Biochemist: The starting design is a nanobody against a ketosteroid isomerase-like protein from Luteibacter.

Target: MLIVGTSAVAGECKDAASVVRAMFDAFNRHDAAAMVAAYAPDAELLSPDFCAPRRGHEDVRRTYQALFDDAPDIVDTIDEMVVQGDRVAVLFHSRGTAGGQPFEVPIAAFITVSDGLIVRDRSVFQPSPGACLP

Nanobody: EVQLVESGGGQVETGGSLRLSCQASGSTFSSYGLAWFRQRPGKEREFVATIFSLLGVTTYGSSVKGRFTISRDNAKSTVYLQMNSLKPEDTAVYYCYAKRGGYRSWGQGTQVTVSS

Folding the sequences together gives this model.
Amino acid sequence: MLIVGTSAVAGECKDAASVVRAMFDAFNRHDAAAMVAAYAPDAELLSPDFCAPRRGHEDVRRTYQALFDDAPDIVDTIDEMVVQGDRVAVLFHSRGTAGGQPFEVPIAAFITVSDGLIVRDRSVFQPSPGACLP
Amino acid sequence: EVQLVESGGGQVETGGSLRLSCQASGSTFSSYGLAWFRQRPGKEREFVATIFSLLGVTTYGSSVKGRFTISRDNAKSTVYLQMNSLKPEDTAVYYCYAKRGGYRSWGQGTQVTVSS
């Protein structure tokens, strides 16, 4: 019998925390393609930035590529992670520079993993003026 | 492609306020990172403020932080620069700027003159 669940490849696909950490690692490499690979084909992104959920690989790719374009030095640092089964809550900071000035955004994300892929990623942070939130 | 048109410039006394607007036309506005730059007399164009398409990030040049506020209204395809506590050294042509990927677009500029 192949012990797929304990191998580095298989274990990463099944463990919700490992899937989420791999997604953050891809983010910190600014690798939009690797980030897309962490998401299910019909995954939802929910955020104060969007009036409606963004869905699917092309939307995921465009979202993260836009952020990398805006802040080529952006880095996410995980401060805290809580795991319950297939759900992961992450508290983290996004940091970088824009116009030569530092920025820092504290973010909470609630992430659901199914079959080794992110199916839902809901971010919460202080919205900018004109955000689509009620 | 996106076309940017600034308005709201003019003459104001020291300590006064102005609000610049930049109306965008063309491609989807909400996907652009937006910024204001300025060119003071005899100087090169310099960064004033930026607002990301995502995360609600704003940053400001050190000489304007605390006095200027950038904001965006995606429904109106407009970016704003609220300029308070204006000083003579804020006299410049102010340019709206949009960026998405490798694409960059500049407005024509609007003159702001701050008199003593």

How does it sit?

Structural biologist: Mostly on CDR2. Numbering each chain sequentially, without an antibody scheme, binder F52, L54, L55 and V57 cover a largely hydrophobic target patch including F50, L67, F103 and F125. Hydrogen bonds reach the target's D49, D69, D70 and A98. All structures and outcomes here are computed, not measured.

Biochemist: Binder F52 touches target D70 and A98, L54 touches F50 and L67, G56 grazes D49, and V57 meets F103. Is the target held more firmly with F to V at position 52, L to N at 54, G to P at 56 and V to A at 57?

Structural biologist: No, far less firmly, by prediction. The mutant has no reliable pose. Losing hydrophobic surface may contribute, but no single mutation can be blamed.

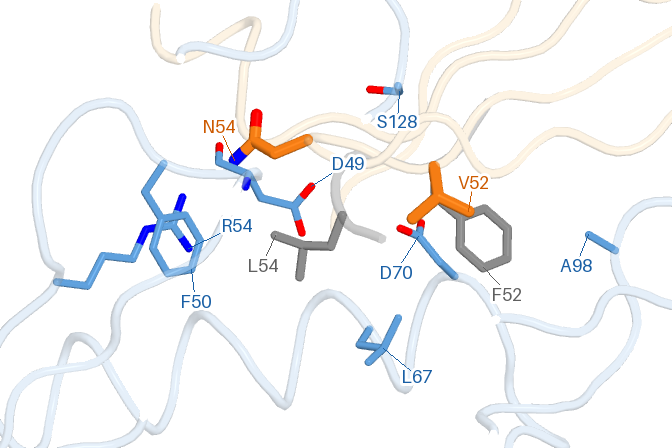
L to N at 54 and F to V at 52, overlaid on the earlier pose, with old side chains gray, new ones orange, and target residues including F50, L67 and A98 blue. Dashes in these pictures mark polar contacts in a single prediction; some don't hold up in repeat predictions, and the text doesn't count them.

Biochemist: Binder S53 hydrogen-bonds to target D70, L54 also touches T63, and R100 grazes D69. Rate S to L at position 53, L to S at 54 and R to H at 100.

Structural biologist: Very harmful, most likely, with no dependable placement predicted. Leucine's side chain cannot hydrogen-bond, and serine probably covers the hydrophobic patch poorly.

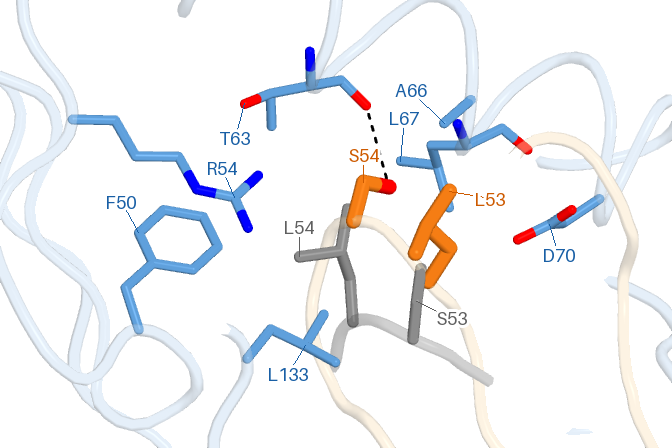
L to S at 54 and S to L at 53, with target F50, L67 and D70.

Biochemist: Binder G33 grazes target D70, while K99 and G101 hydrogen-bond to D69. What happens with G to Y at position 33, K to Y at 99 and G to R at 101?

Structural biologist: Predicted binding gets much weaker. The pose is uncertain, so crowding where the glycines were is only a guess.

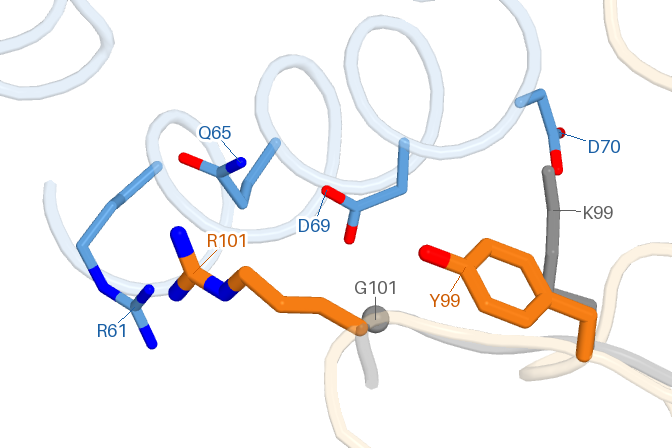
G to R at 101 and K to Y at 99, overlaid on the earlier pose, with target D69 and D70.

Biochemist: Binder L55 rests against target L67 and F125, S53 bonds to D70, and G33 and G56 make glancing contact. Does G to A at position 33, with S to N at 53, L to I at 55 and G to T at 56, tighten the hold?

Structural biologist: No, the modelled hold is far looser, without a trustworthy pose. Isoleucine and threonine branch near the backbone, which might distort this loop.

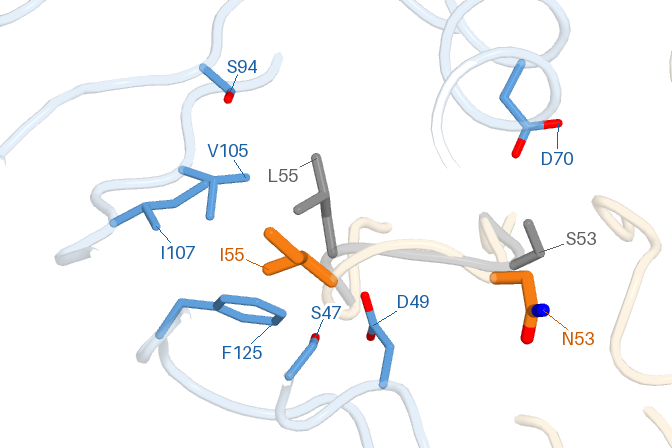
L to I at 55 and S to N at 53, overlaid on the earlier pose, with target D49, D70 and F125.

Biochemist: Binder G33 skims target D70, and G56 skims D49, F125 and S128. Rate G to S at position 33 with G to Y at 56.

Structural biologist: Beneficial, the prediction says, and this becomes the working design. Binder Y56 lies against target D49, S128 and A131 and bonds to D49's backbone, while S33 still only skims D70. Binder T50 gains target A98. The added packing may outweigh the lost hydrogen bonds from CDR3 and the binder's S53 backbone.

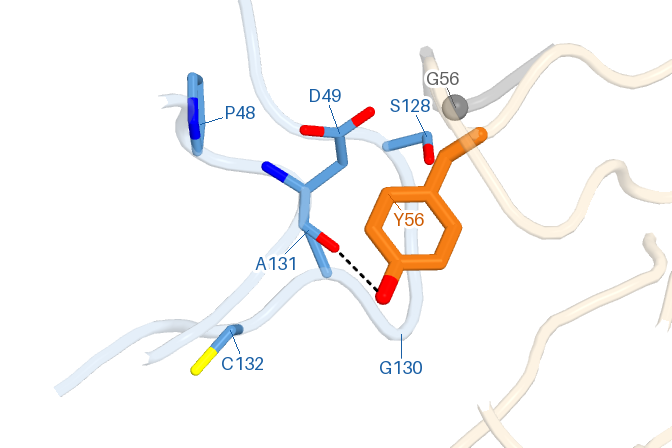
G to Y at 56, with target D49, S128 and A131.

Biochemist: Binder S30 has no stable partner, and S53 bonds to target D70. What happens with S to A at position 30 and S to R at 53?

Structural biologist: Computed binding gets much weaker. Binder A30, R53 and N74 reach target P134, L133 and C132 respectively, but the new arginine sits near the target's R54, suggesting charge repulsion.

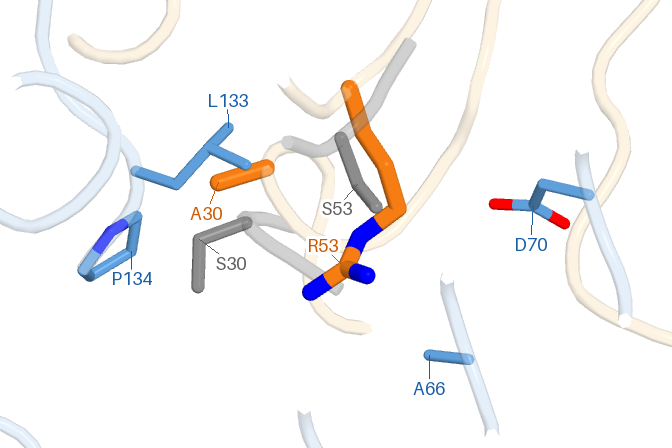
S to R at 53 and S to A at 30, with target D70, L133 and P134.

Biochemist: Binder S31 lacks a partner, F52 touches target D70, A71, A98 and F103, and S53 bonds to D70. Is binding firmer with S to E at position 31, F to L at 52 and S to R at 53?

Structural biologist: Yes, it is predicted to be firmer, and all three carry forward. Binder R53 now lies on target A66 and forms a salt bridge with D70. Binder L52 keeps target D70 and A98, N74 reaches A131 and C132, and E31 makes no lasting contact. Perhaps the smaller neighbour at 52 lets arginine reach the acid, though that mutation isn't isolated.

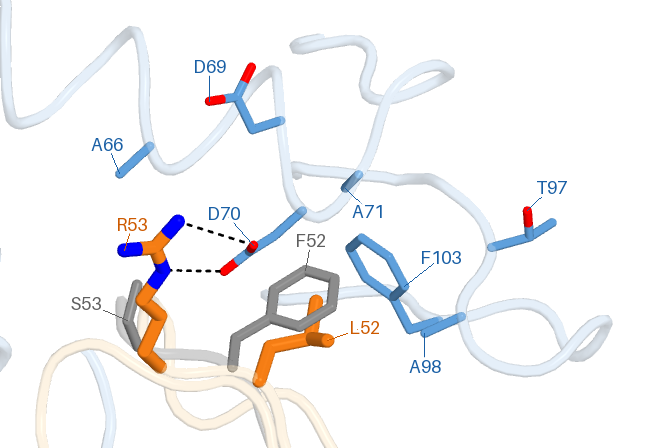
F to L at 52 and S to R at 53, with target A66, D70 and A98.

Biochemist: Binder S30 now brushes target L133 and P134, and T58 has no regular contact. Rate S to A at position 30 with T to I at 58.

Structural biologist: Neutral, most likely, so neither is kept. Neither new residue engages the target consistently, which fits the roughly unchanged prediction.

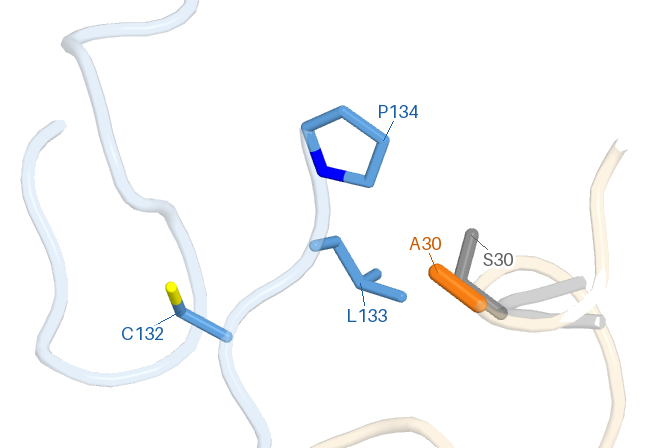
S to A at 30, with target C132, L133 and P134.

Biochemist: Binder R53 pairs with target D70, L54 touches A66 and L67, and V57 touches F103. What happens with R to N at position 53, L to R at 54 and V to W at 57?

Structural biologist: Expected binding drops sharply. The binder's R54 forms a salt bridge with target D49, and W57 spreads over I74, S94, F103 and V105. But binder N53 hardly reaches target D70, L55 leaves L67, and Y56 leaves P48. Those losses, or charge entering a hydrophobic patch, may outweigh the gains.

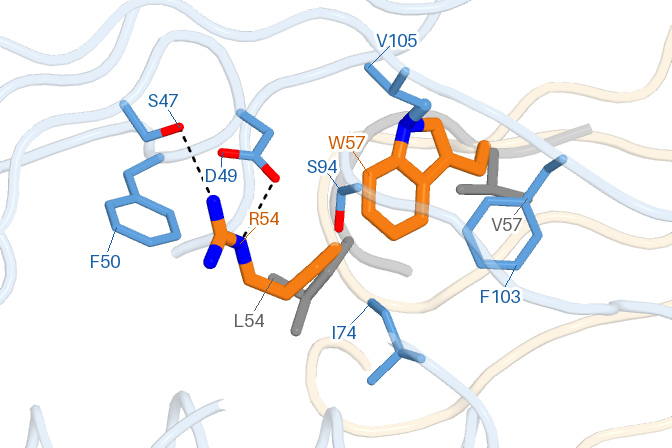
L to R at 54 and V to W at 57, with target D49, F103 and V105.

Biochemist: Binder S33 and R53 engage target D70, T59 bonds to A98's backbone, and K99 grazes D69. Is the hold firmer with S to Y at position 33, R to F at 53, T to I at 59 and K to Y at 99?

Structural biologist: No, far weaker in the prediction, and no convincing pose emerges. Phenylalanine cannot keep the salt bridge, nor isoleucine supply a hydroxyl, and both losses plausibly matter.

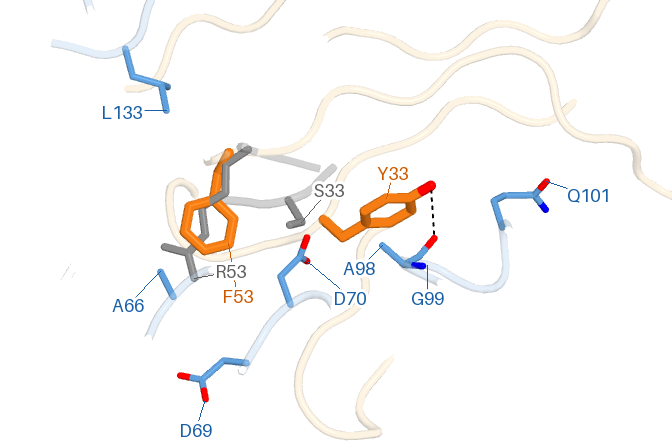
R to F at 53 and S to Y at 33, with target A66, D69 and D70.

Biochemist: Binder Y56 now bonds to target P48's backbone and lies along F125 through S128. Binder S30 brushes target P134, while T28 and Y103 lack partners. Rate T to D at position 28, S to T at 30, Y to G at 56 and Y to D at 103.

Structural biologist: Beneficial, by prediction, and all four join the working design. Binder T30 rests on target P134, and K99 regains D69's backbone. G56 makes only light contact, and neither new aspartate finds a partner. The contacts don't fully explain a gain despite losing the tyrosine's packing.

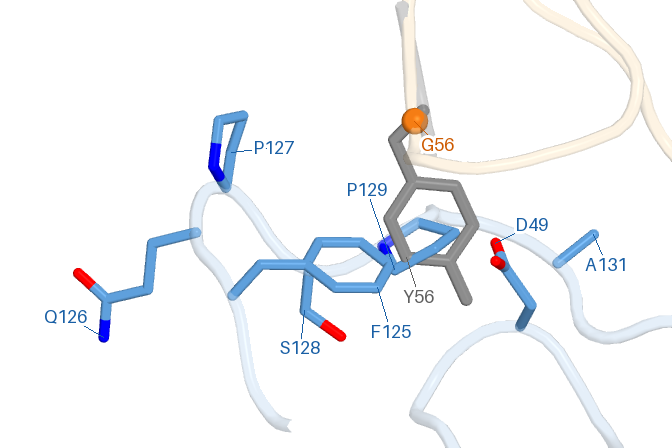
Y to G at 56, with target D49, F125 and S128.

Biochemist: Binder T59 and K99 bond to the backbones of target A98 and D69. What happens with T to L at position 59 and K to R at 99?

Structural biologist: Modelled binding weakens greatly, leaving the placement unclear. Leucine lacks threonine's hydroxyl, and arginine may not reproduce lysine's geometry despite matching its charge.

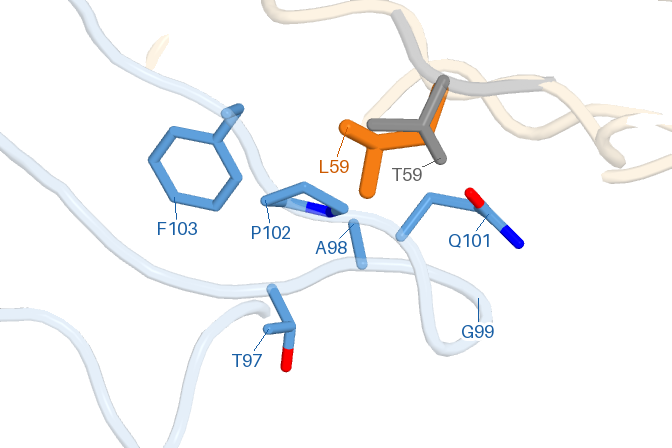
T to L at 59, overlaid on the earlier pose, with target A98 and Q101.

Biochemist: Binder T30 touches target P134, L54 nestles among D49, F50, T63, A66, L67 and L133, and G56 grazes F125. Does T to W at position 30, with L to F at 54 and G to V at 56, bind more firmly?

Structural biologist: No, much less firmly, as computed. Binder W30 keeps target P134 and V56 adds little, but F54 loses F50 and T63. Binder L52 and L55 also lose target D70 and L67, suggesting that the added bulk unseats the loop.

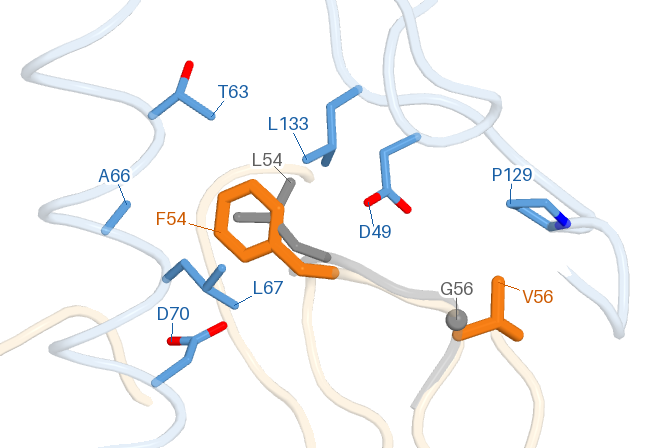
L to F at 54 and G to V at 56, with target D49, T63 and L67.

Biochemist: Binder T50 touches target A98, L55 touches L67 and F125, and G101 grazes D69. Rate T to Q at position 50, L to I at 55 and G to H at 101.

Structural biologist: Very harmful, most likely, and the predicted pose shifts. Binder I55 trades target F125 for V105, Q50 only brushes G99, F47 leaves G99, and H101 has no partner. Altered shape at 50 or 55 may displace the binder.

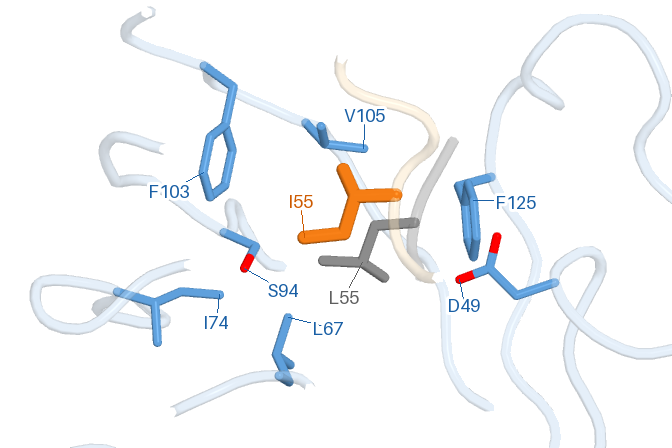
L to I at 55, with target L67, V105 and F125.

Biochemist: Binder S33 grazes target D70, while R53 forms a salt bridge with it and bonds to A66's backbone. What happens with S to R at position 33 and R to Y at 53?

Structural biologist: Predicted binding gets far weaker. Binder R33 takes over the salt bridge and Y53 lies on target A66 and L133, but L54 loses A66 and K99 loses its bond to D69. Where the charge comes from seems to matter.

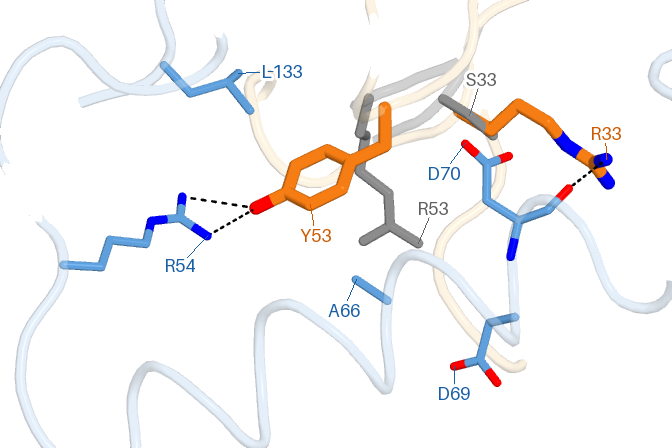
R to Y at 53 and S to R at 33, with target A66, D70 and L133.

Biochemist: Binder L52 touches target D70 and A98, L54 sits by F50 and L67, and K99 bonds to D69. Is binding firmer with L to P at position 52, L to I at 54 and K to E at 99?

Structural biologist: No, it is expected to be far weaker, with no settled pose. Proline might bend CDR2, and glutamate could repel target D69 and D70.

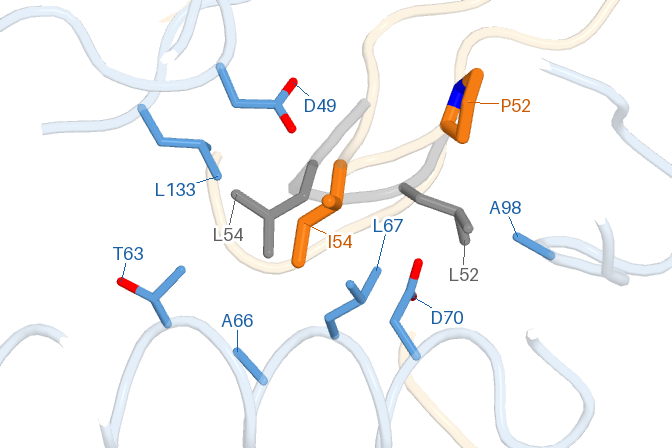
L to I at 54 and L to P at 52, with target L67, D70 and A98.

Biochemist: Which design is best overall?

Structural biologist: The current working design: EVQLVESGGGQVETGGSLRLSCQASGSDFTEYSLAWFRQRPGKEREFVATILRLLGVTTYGSSVKGRFTISRDNAKSTVYLQMNSLKPEDTAVYYCYAKRGGDRSWGQGTQVTVSS

Its predicted binding is far better than the start's, with a confident interface. It carries D28, T30, E31, S33, L52 and R53, with glycine restored at 56. In this complex, binder E31 also forms a salt bridge with target R62.

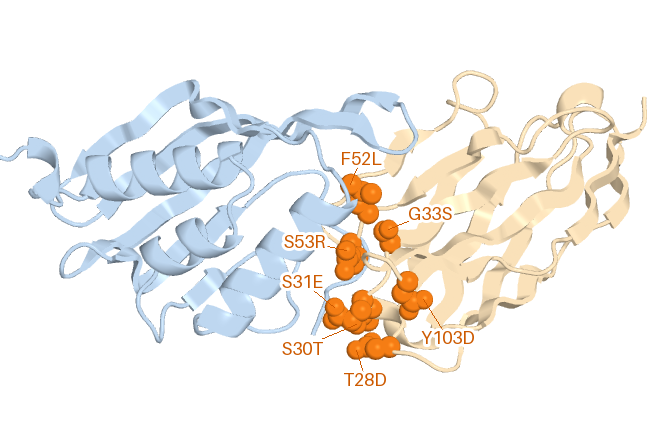
The final complex, with the target pale blue, the binder pale orange, and side chains differing from the start as orange spheres.

Biochemist: What does this target want from a binder?

Structural biologist: The predictions favor a CDR2 with medium-sized hydrophobic side chains: L52 on target A98, L54 among F50, T63 and L67, L55 against L67 and F125, and V57 on F103. Around these they favor polar anchors: binder R53, provided it reaches target D70, and T59 and K99 on the backbones of target A98 and D69. Binder position 56 accommodates glycine or tyrosine, and 33 glycine or serine.

They disfavor replacing binder L54 or L55, even with isoleucine, changing T59 or K99, adding bulk at 33, and bringing positive charge near the target's R54. Every mutant combines several mutations, so each single-position preference remains an inference.